Client: The target is a putative FtsK/SpoIIIE cell division protein from Lactococcus, possibly just one domain, and the binder is a nanobody.

Target sequence: MKKYNYTPIPLYHNVQWNLTSESCHILLLSPTGGGKSYLTAYLLAMAVKRGHTVYFVDAKNSDFGAIVKKAGIKVASTPEEIIDLLKFMVNKMESTYSEHYENRTIDFGANFSSLNLPAHILIFDEVLAGLHAGDKKQKQEMENLLKQIALKGRMAGFIICLTSQYLLSTDLPQSINSQCQTRIVLGSEVSEELFHIATRHYKKDLGTAYKGGVGRGYAVNPQTGLTYFESPKMVLKGYDYTGLLKKLKGDKHD

Starting nanobody: EVQLVESGGGLVQTGDSLRLSCAASGSVSSSAQMAWFRQAPGKQRELVARVIGVDITGYADFAKVRFTISRDTAKQTVYLQMSSLRPEDTAVYYCAVNLDGVNYWGQGTQVTVSS

The predicted pose of the binder on its target:
Amino acid sequence: MKKYNYTPIPLYHNVQWNLTSESCHILLLSPTGGGKSYLTAYLLAMAVKRGHTVYFVDAKNSDFGAIVKKAGIKVASTPEEIIDLLKFMVNKMESTYSEHYENRTIDFGANFSSLNLPAHILIFDEVLAGLHAGDKKQKQEMENLLKQIALKGRMAGFIICLTSQYLLSTDLPQSINSQCQTRIVLGSEVSEELFHIATRHYKKDLGTAYKGGVGRGYAVNPQTGLTYFESPKMVLKGYDYTGLLKKLKGDKHD
Amino acid sequence: EVQLVESGGGLVQTGDSLRLSCAASGSVSSSAQMAWFRQAPGKQRELVARVIGVDITGYADFAKVRFTISRDTAKQTVYLQMSSLRPEDTAVYYCAVNLDGVNYWGQGTQVTVSS
């Protein structure tokens, strides 16, 4: 028996990560020290707990990426590895559509949840570092593959979570950027420009003083609009996160 | 809320071609499934073609050779190019989209193919 949990993943109050909705893709922006790594760890752990498959891009060869890899999660770091991972995901997405949708035996509107399939979630940590890790041809190939997942992935359960410390309006193709409808900005040192790129709002739209800090900031999605946000509590330093992930993967087996 | 408006139907002769268009109002993700259905008088509505994204397509057997579904996400529009039309293709053609598990339907456009 396959046990996948499709209920929305709680983030903060009414802000949820709903893997089956059009807001399933995440853009997370957080300057250094803003708490990006803790939220990333929470998202990854909750996806695993729910039985979904997670893929991790670790372009900077971080300690966190090594911890995730030890848990048996596929991790890509070099430009070649990132492209291979993205190709693998696109091929698997296309196979899902060929097997389940082009057959025409499926009800109109069926998605990966109604087909009892797991989500396939890409957490692309430091997306700008990854995109610029290789030459221009490799960058274009990564962008084209990400675009396919962003534009076609939702019904088959292929989801992207992109993180970065900063982003200019030209750094990410609009075809990818526009698909990330769950948008989060964390940190105390968030410029007006970064706030606008992240949320598509201005700080004056808050109606109060900016309240960002470590693990705190703002979120936007279609259900909540612009709202204050606090990251779920997550302990990483000194914690056996690899052991947690292995336990979460094992707890769903019979 | 999404509204769908079909156009391009009409009266044509056997062997003719038609292109149906369906424009969506409101926000429709490129990842949403869009489709054309048809319903002849006294018959149940049946799938003609579906598209996810821009290039994941599926067709009913009667449509595989003669019809092509396509989508322009920038215009939020889906098309059905119909060729070699036959009297049995006479029906009301409906555009549909599935958003977050909810199906939305247009009002339909009549296609009538005379002998």

Where is the site?

Consultant: Numbering each chain sequentially, it spans the target's helical residues around Y97, Y101, K152 and M155, and loops bearing E22 and F108. All structures and binding effects here are inferred by computation, not observed.

Client: The first round is I52→V/G53→S/D100→N. I52 packs on target Y97, Y101 and M155, G53 grazes target L151 and K152, and D100 meets target S21 and E22. What happens?

Consultant: Predicted binding is essentially unchanged, so the starting design remains the baseline, our best so far. V52 loses target Y97, N100 has no steady contact, and nanobody S31 loses its backbone hydrogen bond to target L151. Those contacts may be dispensable, or the effects may cancel.

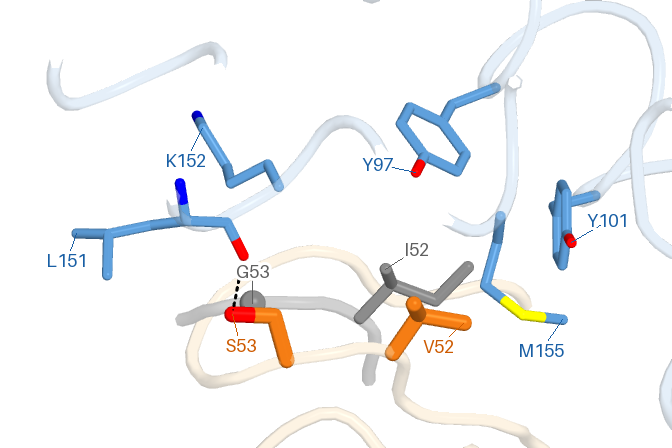
I52→V/G53→S near target Y97, Y101 and K152, with old side chains gray, new ones orange and target residues blue. Throughout, dashed lines are the polar contacts of just the one model drawn; the text counts only contacts that most of the models share.

Client: What about S31→N/A32→L/I52→A? S31 hydrogen-bonds to target L151 and R154, A32 brushes target E22 and R154, and I52 has its three hydrophobic partners.

Consultant: That ranks worse and has no reliable pose. Alanine may leave a hydrophobic gap, but the three effects cannot be separated.

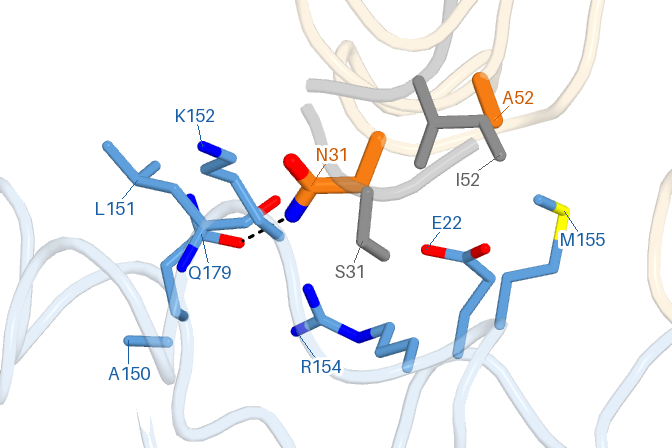
S31→N/I52→A near target L151, R154 and M155.

Client: And Q33→M, where the CDR1 glutamine rests on target F108?

Consultant: Predicted binding is reduced. The model cannot place this variant confidently, so its contacts offer no explanation.

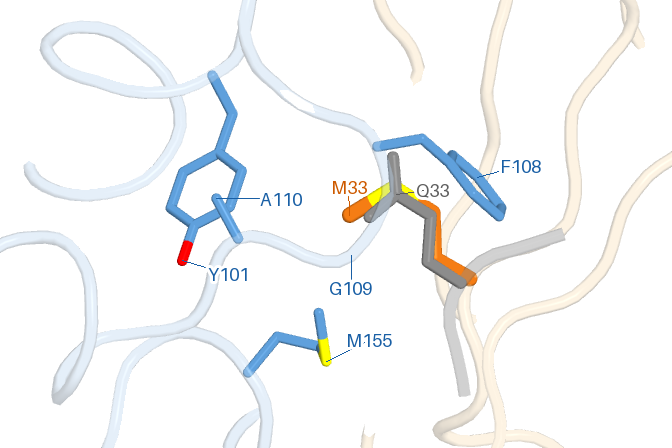
Q33→M near target F108, G109 and A110.

Client: G53 in CDR2 only skims target L151 and K152. How does G53→L fare?

Consultant: It is predicted to improve binding and becomes the baseline. Leucine packs on target Y97 and K152, probably covering nonpolar surface that glycine leaves bare. Nanobody Q33 and R50 gain hydrogen bonds to target backbone, although the salt bridge from nanobody D55 to target K152 is among the contacts lost.

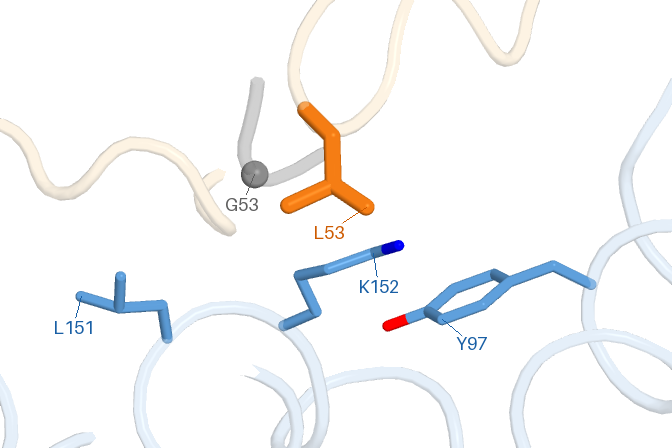
G53→L near target Y97, L151 and K152.

Client: I52 now touches target Y101 and M155. What does I52→E do?

Consultant: The predicted effect is strongly negative, with no dependable pose. Burying a carboxylate against aromatic and methionine side chains is probably costly.

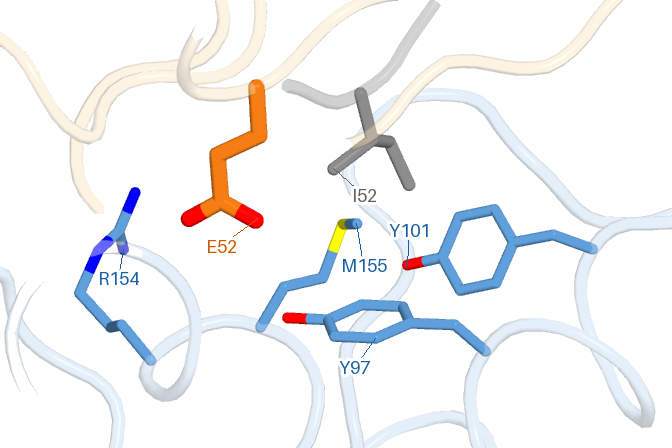
I52→E near target Y97, Y101 and M155.

Client: What of D100→N alone? This CDR3 aspartate packs on target S21 and E22, hydrogen-bonds to the latter's backbone and forms a salt bridge with target R154.

Consultant: It ranks about the same and is not kept. Asparagine preserves the packing and hydrogen bond. Losing the salt bridge may be offset by ending the repulsion from target E22.

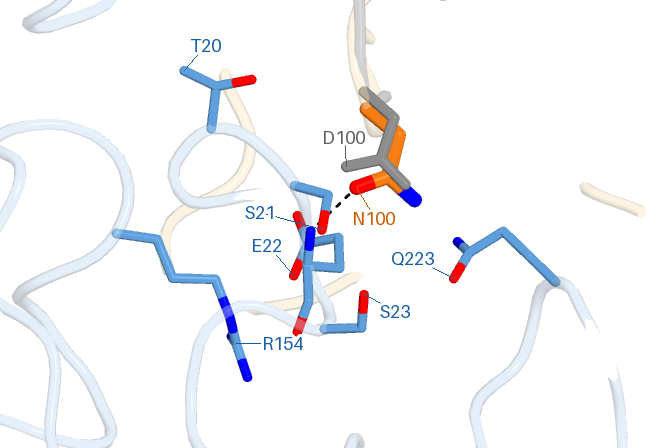
D100→N near target S21, E22 and R154.

Client: And A32→M, where alanine just reaches target R154?

Consultant: Predicted binding is about unchanged, so alanine stays. Methionine finds no lasting partner, suggesting that extra length here adds little to the interface.

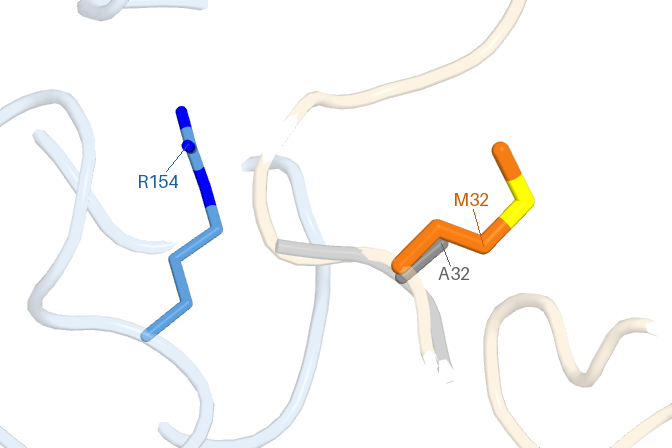
A32→M near target R154.

Client: Consider Q33→K/I56→N/A96→L. Q33 and A96 pack on target F108, Q33 also bonds to the backbone of target G109 and A110, and I56 lies against target Y97, Y101 and E102.

Consultant: This variant is predicted to bind far more weakly, and its placement is uncertain. Charge or crowding beside target F108 could be responsible, as could lost hydrophobic packing at nanobody position 56.

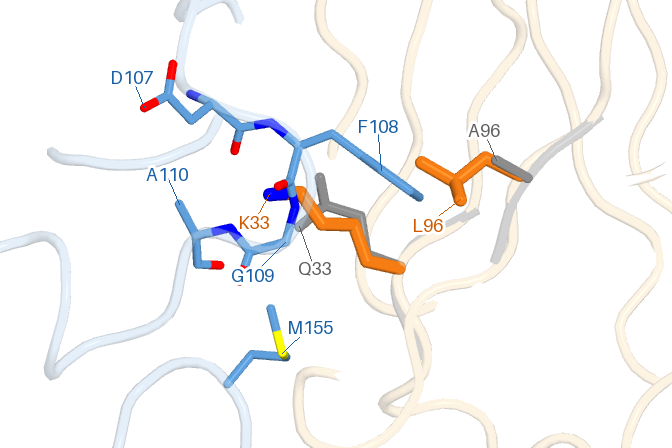
Q33→K/A96→L, overlaid on the baseline pose, near target F108, G109 and A110.

Client: A35 also packs on target F108. What comes of A35→G?

Consultant: Predicted binding is improved, and the glycine is carried forward. It hardly touches target F108, but nanobody R50 now packs on that ring. Removing a methyl group may let the ring settle better among its other neighbours.

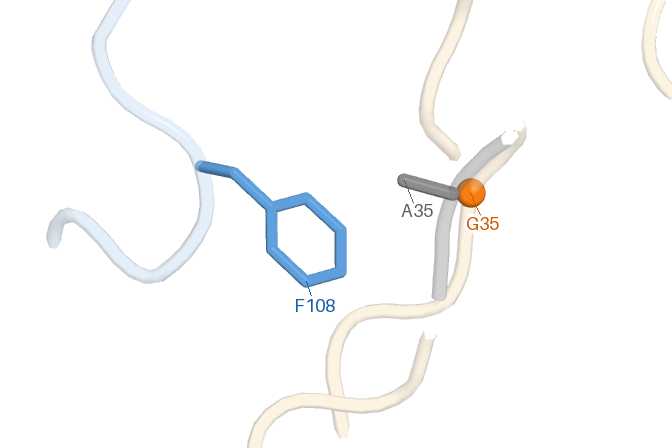
A35→G near target F108.

Client: How about Q33→M/I56→F/D100→N? Q33 contacts target F108 and G109, I56 target Y97 and Y101, and D100 target S21 and E22.

Consultant: The combination ranks better and becomes the baseline. M33 packs on target Y101, F108 and G109, F56 on target Y97 and S98, and N100 on target E22. Broader nonpolar contact may help, but no single mutation can take the credit. Q33→M alone impairs predicted binding in the starting design, so its effect seems to depend on its surroundings.

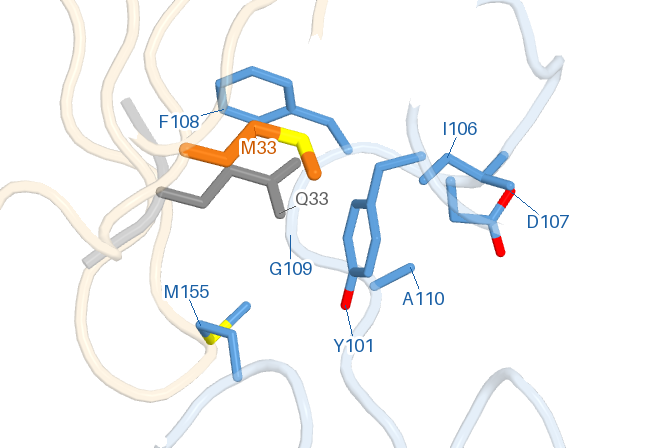
Q33→M near target Y101, F108 and G109.

Client: S30 in CDR1 lies at the fringe of target L151. And S30→I?

Consultant: The predicted effect is positive, so it joins the baseline. Isoleucine only brushes target L151 and K152, and such light contacts do not explain the gain.

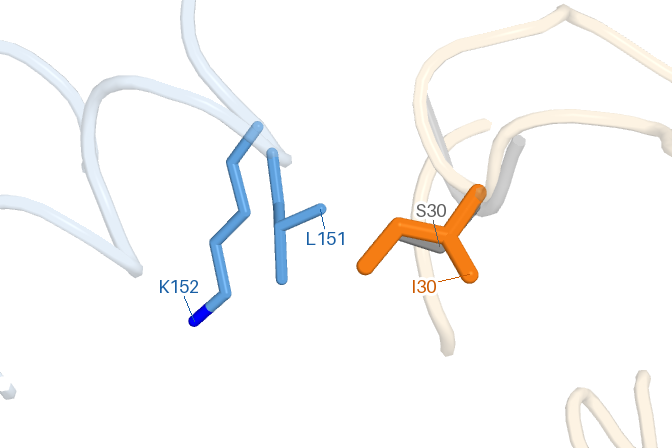
S30→I near target L151 and K152.

Client: What about G35→F, where glycine scarcely meets target F108?

Consultant: Predicted binding is sharply reduced, and no convincing pose emerges. A second ring probably takes the space target F108 needs, consistent with glycine ranking above alanine.

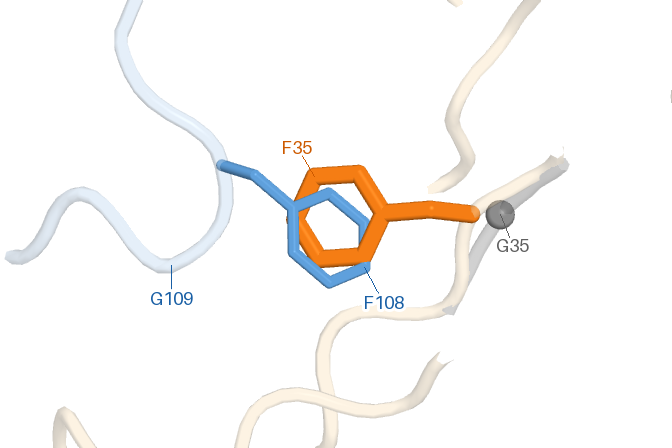
G35→F, overlaid on the baseline pose, near target F108 and G109.

Client: R50 in CDR2 hydrogen-bonds to the backbone of target Y101 and R104, and packs on target I106 and F108. What does R50→S do?

Consultant: It ranks far worse. Serine retains only target F108, and nanobody T57 loses a hydrogen bond to target E102. Arginine's reach and multiple donors appear to secure this loop in a way that serine cannot.

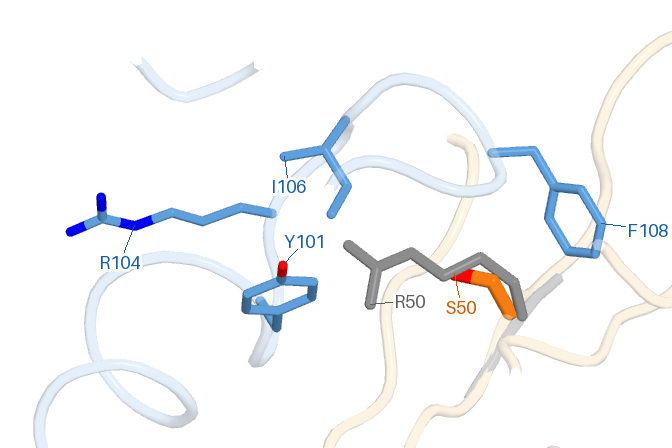
R50→S near target Y101, R104, I106 and F108.

Client: And N103→S, in the nanobody's CDR3, where asparagine leans on target F108?

Consultant: The mutation is predicted to impair binding. The shorter serine barely reaches the ring, probably leaving it less enclosed.

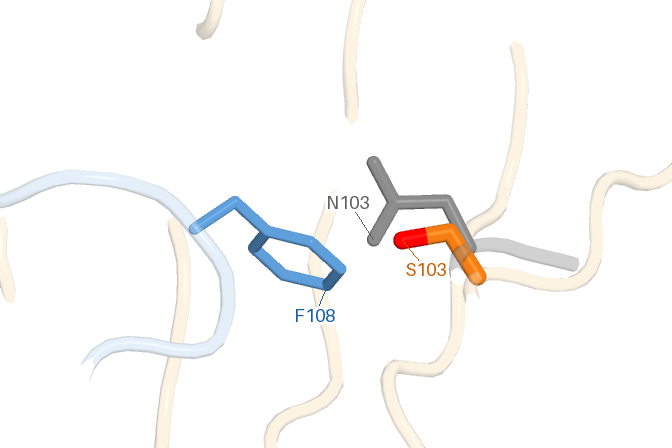
Nanobody N103→S near target F108.

Client: I52 again packs on target Y97, Y101 and M155. How does I52→F compare?

Consultant: The predicted effect is heavily negative. Phenylalanine touches the same three residues, so the contacts alone do not explain it. A rigid, bulky ring may fit poorly where a branched aliphatic chain sits comfortably.

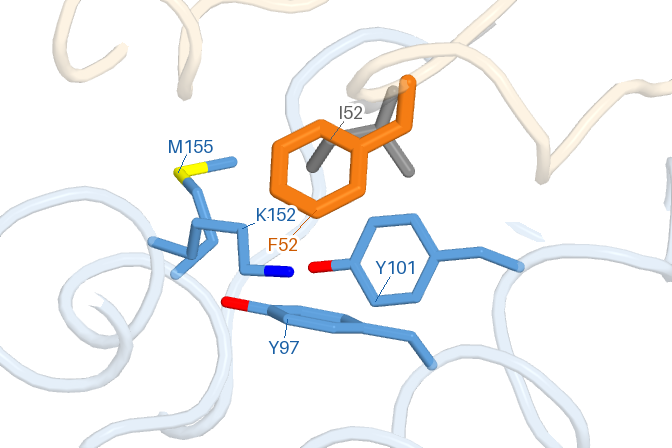
I52→F near target Y97, Y101 and M155.

Client: F56 lies against target Y97 and S98. What happens with F56→I?

Consultant: Predicted binding is practically unchanged, and phenylalanine stays. Isoleucine packs on target Y97, Y101 and E102, so either hydrophobic residue seems to serve. The earlier triple mutation's gain therefore probably owes little to F56.

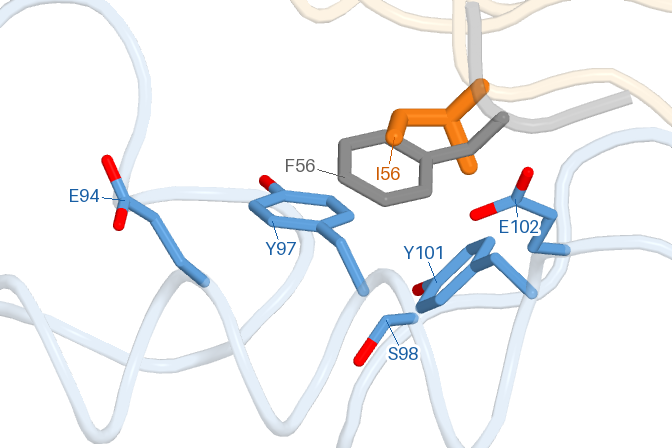
F56→I near target Y97, S98, Y101 and E102.

Client: Which design is best overall?

Consultant: The one carrying S30→I/Q33→M/A35→G/G53→L/I56→F/D100→N. It is predicted to bind far more tightly than the start, with a confidently modelled interface.

Final sequence: EVQLVESGGGLVQTGDSLRLSCAASGSVSISAMMGWFRQAPGKQRELVARVILVDFTGYADFAKVRFTISRDTAKQTVYLQMSSLRPEDTAVYYCAVNLNGVNYWGQGTQVTVSS

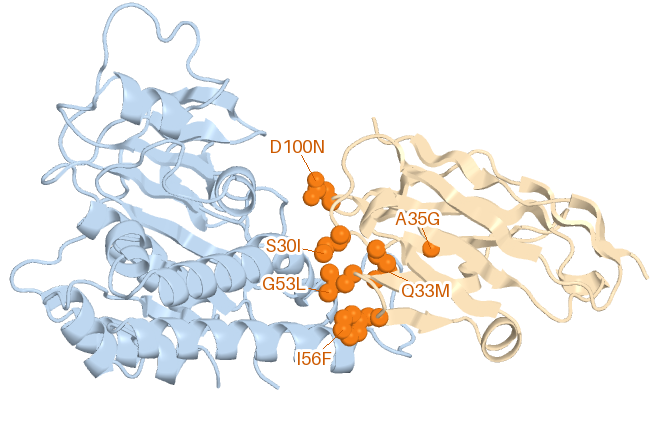
The final complex, with the target pale blue, the nanobody pale orange and side chains that differ from the start as orange spheres.

Client: What does this target want from a binder?

Consultant: The predictions favor enclosing target F108 with nanobody M33, F37, R50, A96, N98 and N103, while G35 leaves it room. Methionine at 33 is supported only alongside the other mutations. R50 also supplies long-reaching hydrogen bonds to the target's loop backbone.

Against target Y97, Y101, K152 and M155, they favor hydrophobic side chains on the nanobody: a medium, branched one at 52, leucine at 53, and isoleucine or phenylalanine at 56. Isoleucine is preferred to serine at 30 for unclear reasons, and 100 accepts aspartate or asparagine. They argue against bulk at 35, a negative charge or an aromatic ring at 52, and shortening the nanobody's R50 or N103 to serine.